Minibinder design against UPF0235 protein E6G27_06585

The target is UPF0235 protein E6G27_06585 from Actinomycetota, or possibly one domain of it: MVEDLFEIQPPATGSDGEEAIVLRVHVQPGAGRTAVSGRYGDALKVRVAAPPEGGRANAASRAFLAELMGVKQAQVELTSGESSRSKRFRITGVEPDDARRILDGAVAEATGGGRPGGPPGRPRGAH

The starting minibinder is: QNPSEEEDAFMFRKFLEFIRREMAARGLEFLPELEAIARQVFEEYWPKGLSFFKMFRIFMERIQ

Structure prediction before any mutation:
């Protein structure tokens, strides 16, 4: 059974008390724009043009996830893995069902699953 | 210039792209006159931290 790429956190003293998710991310090095490259176990695999263990990769991943999830960067917080390829980001202000739709679509686009029958909503890299 | 304003302008353009995709998935056309409504929704709710999906649902309510 395939697990979600994130855990659901109950409402807390976040930006407005909304639910949060904790997204598991595996960062890999690669040329080009920051992009989803698939799944790595229960983590979203993200390619960045920076050393995965460094602060530049952390910043690029954070900005990319904010764009992917349609939230402000301030709503995306690195909570573990600052010096590791395996990172966790807390994302507030997004409902779990919405997050699941976004992530499933991004993984399908990246792994050559083709279109799942929905619109061609594949994110182009940030410009 | 305020970097937050530049980020908001970028994200508004991304919000319009998001709306176009979600409307197209529903067989709907994003007409140019709807951009003003999208901007009103974005300006009202983006500072409050609402996601694109939540703002899209509000936008759809306002255009119906």

All structures and binding effects described here are predicted by computation, and none has been measured.

The first mutant, R57→E in the binder's third helix, scores far below the starting design, which remains the parent. R57 forms a salt bridge with the target's D98. Glutamate reverses the charge and would set one carboxylate against another, a likely reason for the drop. The mutant cannot be placed reliably on the target, so its new contacts are unknown.

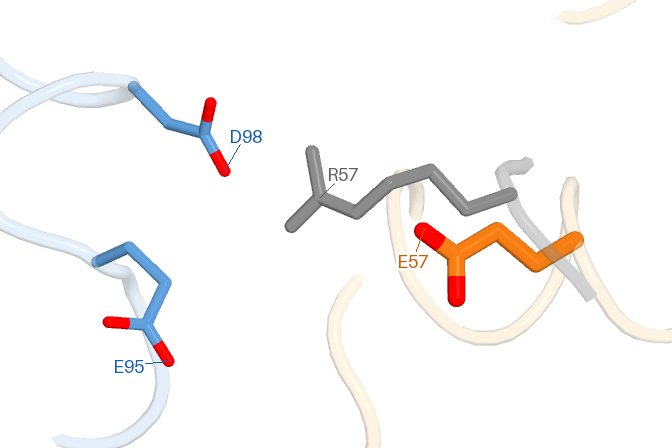
R57→E near the target's E95 and D98, with the old side chain in gray, the new one in orange and target residues in blue. In every panel, a dashed line is a polar contact in that particular model; the text goes by what most predictions agree on, which may be fewer bonds.

L50→N, in the loop between the binder's second and third helices, scores above the parent and is carried forward. Leucine and asparagine both only graze the target's G70. The gains appear elsewhere: binder E7 now hydrogen bonds to the backbone of target Q73, and binder S51 rests against target V94. Asparagine is polar and comfortable in turns, so it may favor a loop shape that seats the binder better.

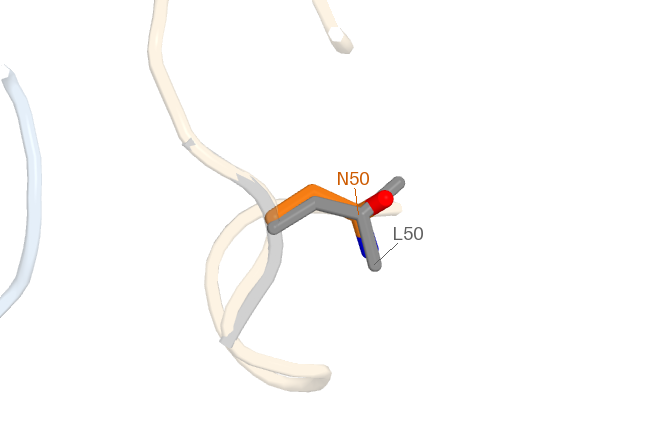
L50→N in the binder's loop, with no target residue near enough to be shown.

With A25→E in the first helix, the design scores about level with the parent, and the replacement is not kept. Neither alanine nor glutamate makes a lasting contact with the target, so the added charge seems to have nothing to pair with.

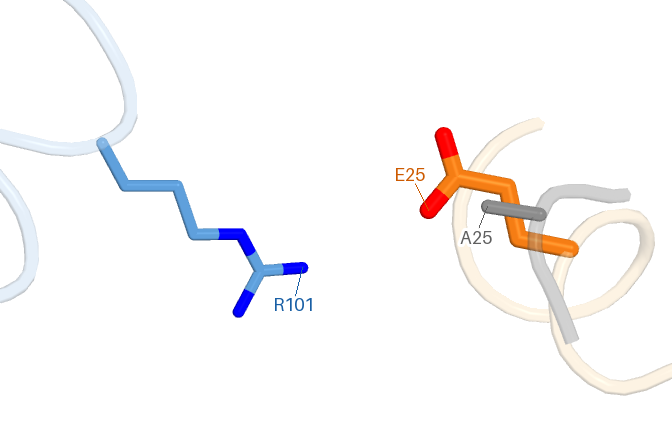
A25→E, shown with the target's R101.

F53→I, in the third helix, scores below the parent. The phenylalanine ring lies against D98, R101 and I102 on a target helix, whereas isoleucine touches only D98. It is still hydrophobic, but its shorter, branched side chain apparently cannot cover the same surface. F53 stays.

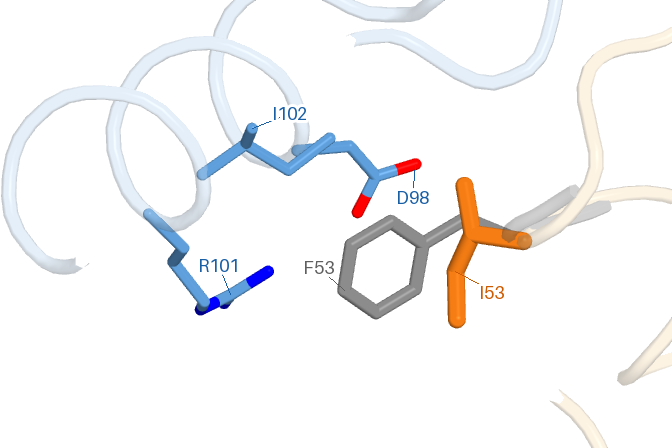
F53→I beside the target's D98, R101 and I102.

The mutant W46→E, in the second helix, scores far below the parent and is dropped. Tryptophan lies along the target loop formed by G70, V71 and K72, and with glutamate there is no dependable model of the complex. A small charged group is probably a poor substitute for a broad ring on this surface, even with a target lysine nearby.

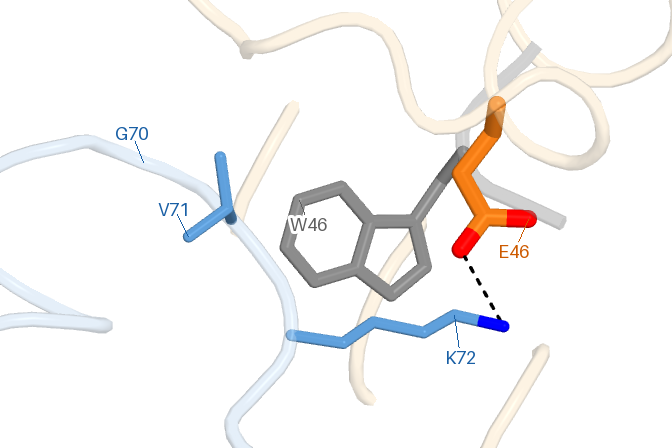
W46→E at the target loop of G70, V71 and K72.

K14→R in the first helix leaves the score essentially unchanged, and the parent keeps its lysine. Both side chains form a salt bridge with the target's E67, which suggests that either positive group serves here.

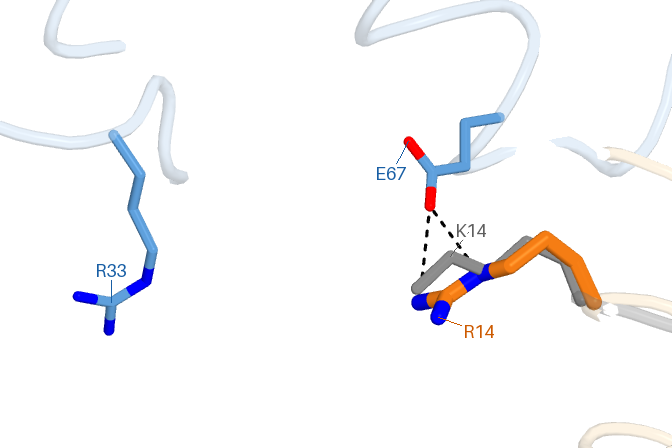
K14→R with the target's R33 and E67.

E7→D, also in the first helix, puts the design far below the parent. Glutamate hydrogen bonds to the backbone of the target's Q73, while aspartate holds no consistent contact. The charge is the same but the side chain is one methylene shorter, so reach is the likely problem. Aspartate's weaker preference for helices may add to it. E7 is retained.

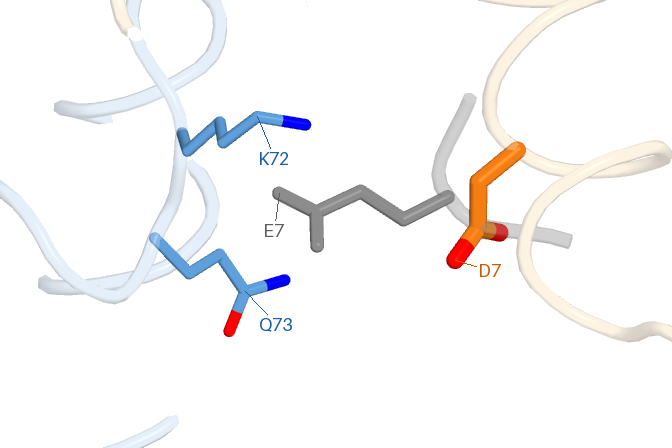
E7→D near the target's K72 and Q73.

L31→T, in the loop between the first and second helices, scores above the parent. Neither residue is in steady contact with the target, so the contacts do not explain the gain. A smaller, more polar side chain may simply suit this loop of the binder. The parent now carries L31→T + L50→N.

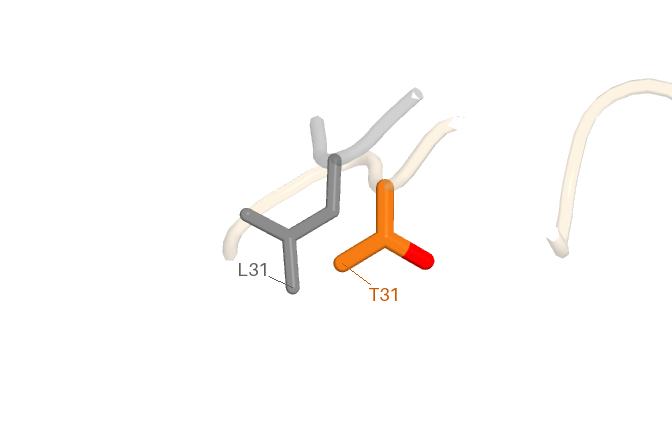
L31→T, with no target residue close enough to appear.

F53→K in the third helix scores far below the new parent and is set aside. Lysine still touches the target's D98 and I102, but it loses the ring's contact with R101 and forms no salt bridge with D98. Isoleucine also lost R101, so a broad ring seems the better fit for this patch. A positive charge near the target's arginine may explain the heavier cost of lysine.

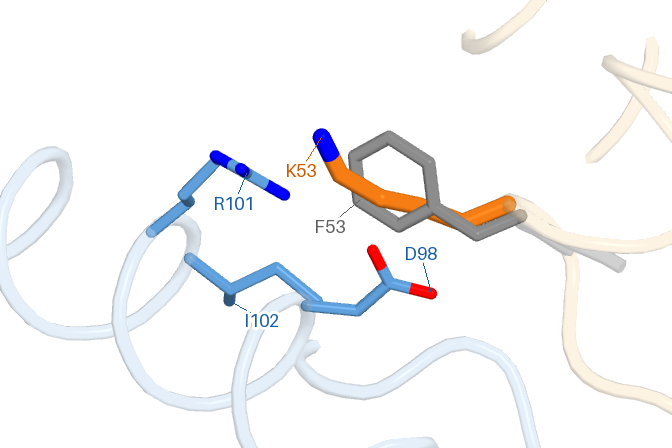
F53→K among the target's D98, R101 and I102.

The replacement S51→D, in the loop leading into the third helix, scores far below the parent. Serine hydrogen bonds to the backbone of the target's G93 through both its own backbone and its hydroxyl, and it sits against V94. Aspartate keeps the V94 contact, loses those bonds and brings a negative charge close to the target's D98.

Other contacts shift too. Binder F18 now touches target I102, and binder K54 hydrogen bonds to the G93 backbone, but binder E7 lets go of target Q73 and binder D8 loses a salt bridge with target K72. The lost serine bonds and the charge repulsion probably push the binder into a less favorable position. The parent keeps S51.

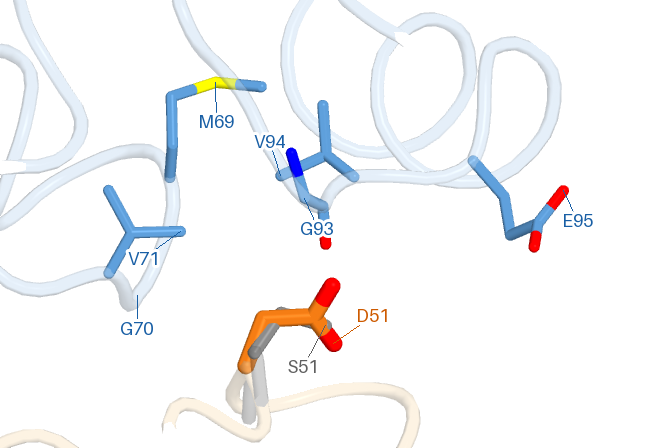
S51→D with the target's M69, G70, V71, G93, V94 and E95.

R57→K, in the third helix, lands far below the parent and is not adopted. Arginine makes its salt bridge with the target's D98 despite lying near the like-charged R101, whereas lysine hardly reaches D98. In contrast to position 14, positive charge alone is not enough, and the length and forked guanidinium group of arginine seem to matter.

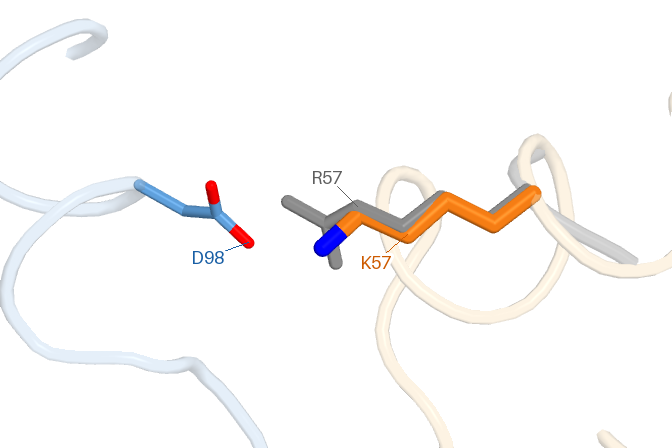
R57→K opposite the target's D98.

With M11→I in the first helix, the mutant scores far below the parent. Methionine lies against the target's E67 and G70, while isoleucine finds no stable contact. Binder E7 also loses its hydrogen bond and packing with target Q73, and the salt bridge from binder D8 to target K72 disappears. The long, flexible methionine may help hold this end of the helix against the target, and it stays.

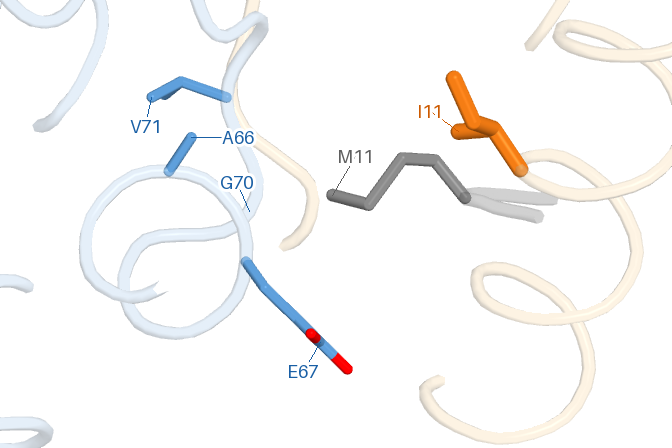
M11→I near the target's A66, E67, G70 and V71.

R57→W in the third helix scores far below the parent and is discarded. The salt bridge with the target's D98 is gone, and tryptophan makes no persistent contact in its place. An acid, another base and a large aromatic have all fared poorly here, which points to a specific pairing of arginine with D98.

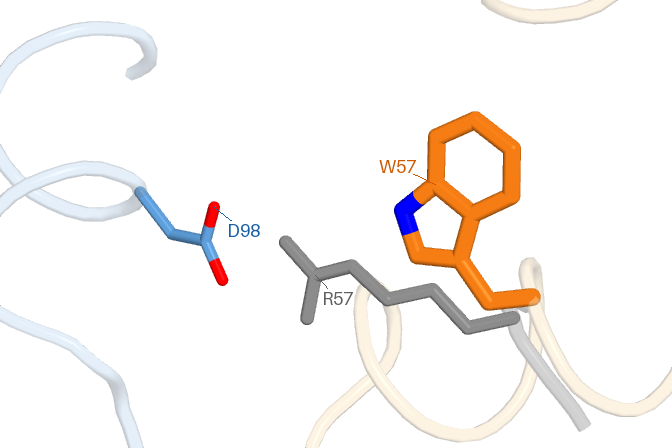
R57→W, shown with the target's D98.

The second-helix replacement W46→Y scores below the parent, so W46 remains. Tyrosine preserves the packing against the target's V71 and K72 but no longer covers G70, and binder D8 loses its salt bridge with K72. The cost is smaller than with glutamate, consistent with a site that favors an aromatic surface and is best covered by the larger indole.

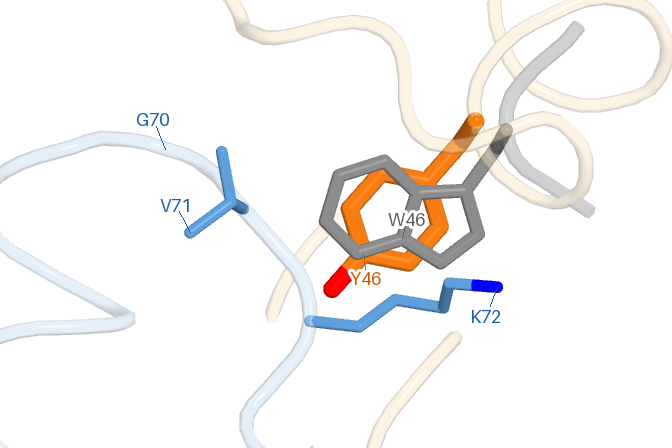
W46→Y alongside the target's G70, V71 and K72.

F52→H, at the start of the third helix, scores above the parent and joins L31→T + L50→N. Both residues pack against the target's G70 and share a main-chain hydrogen bond with it, so the contacts leave the improvement unexplained. One possibility is that a smaller, more polar ring is better suited to lying beside exposed backbone.

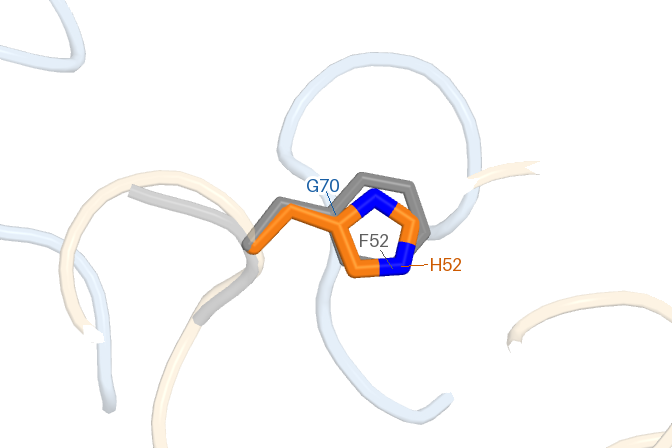
F52→H next to the target's G70.

A25→E, tried again in the first helix of this new parent, scores about the same and is not carried forward. As before, neither side chain engages the target consistently.

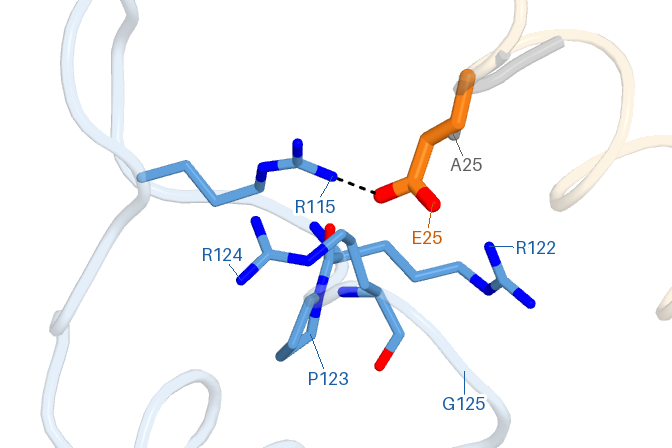
A25→E with the parent binder overlaid on the mutant's pose, showing the target's R115, R122, P123, R124 and G125.

L34→Q in the second helix scores on a par with the parent, which keeps its leucine. Neither residue has a regular contact with the target, and the position appears to tolerate a polar side chain without benefiting from it.

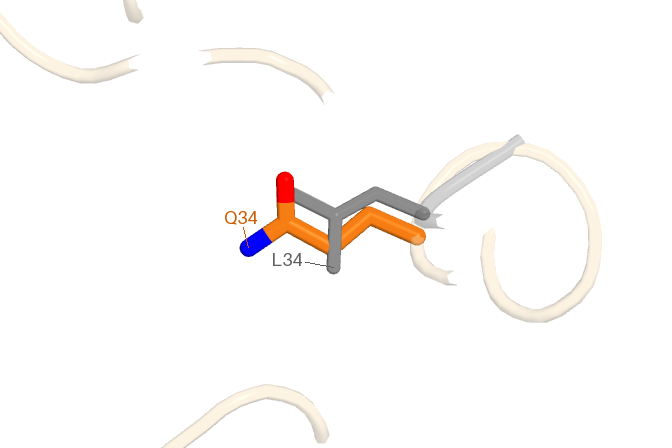
L34→Q, with no target residue near enough to be drawn.

The best design overall is L31→T + L50→N + F52→H. It scores far above the starting design, and its interface is predicted with confidence. Its sequence is: QNPSEEEDAFMFRKFLEFIRREMAARGLEFTPELEAIARQVFEEYWPKGNSHFKMFRIFMERIQ

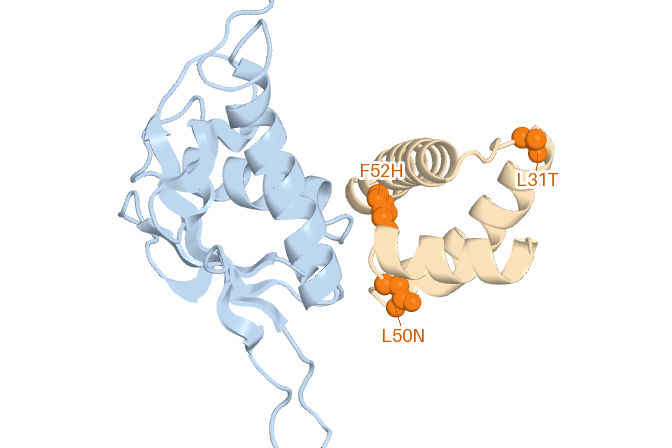
The final complex, with the target in pale blue, the binder in pale orange and the side chains of L31→T + L50→N + F52→H as orange spheres.

The predictions favor a binder that covers the target's G70–K72 loop and the helical patch of D98, R101 and I102 with large side chains. That means tryptophan at binder position 46 on the loop, methionine at 11 reaching E67 and G70, and phenylalanine at 53 across the helical patch. The polar contacts appear to depend on reach and shape as well as charge: arginine at 57 for the target's D98, glutamate at 7 for the Q73 backbone, and serine at 51 for the G93 backbone. Position 14 pairs with the target's E67 about equally well as lysine or arginine. The final model also has binder F10 against E67, binder E22 paired with R101 and the backbone of binder G49 bonded to Q75, though no mutant tests these.

Predicted binding improves with more polar residues in and beside the binder's loops, namely T31, N50 and H52, none of which adds a target contact of its own. E25 and Q34 make little difference. The predictions disfavor shortening the side chains at 7 and 11, shrinking or removing the rings at 46 and 53, and giving up arginine at 57, even for lysine. They also argue against an acid near the target's D98, at 51 or 57, and against a charge in place of either large ring.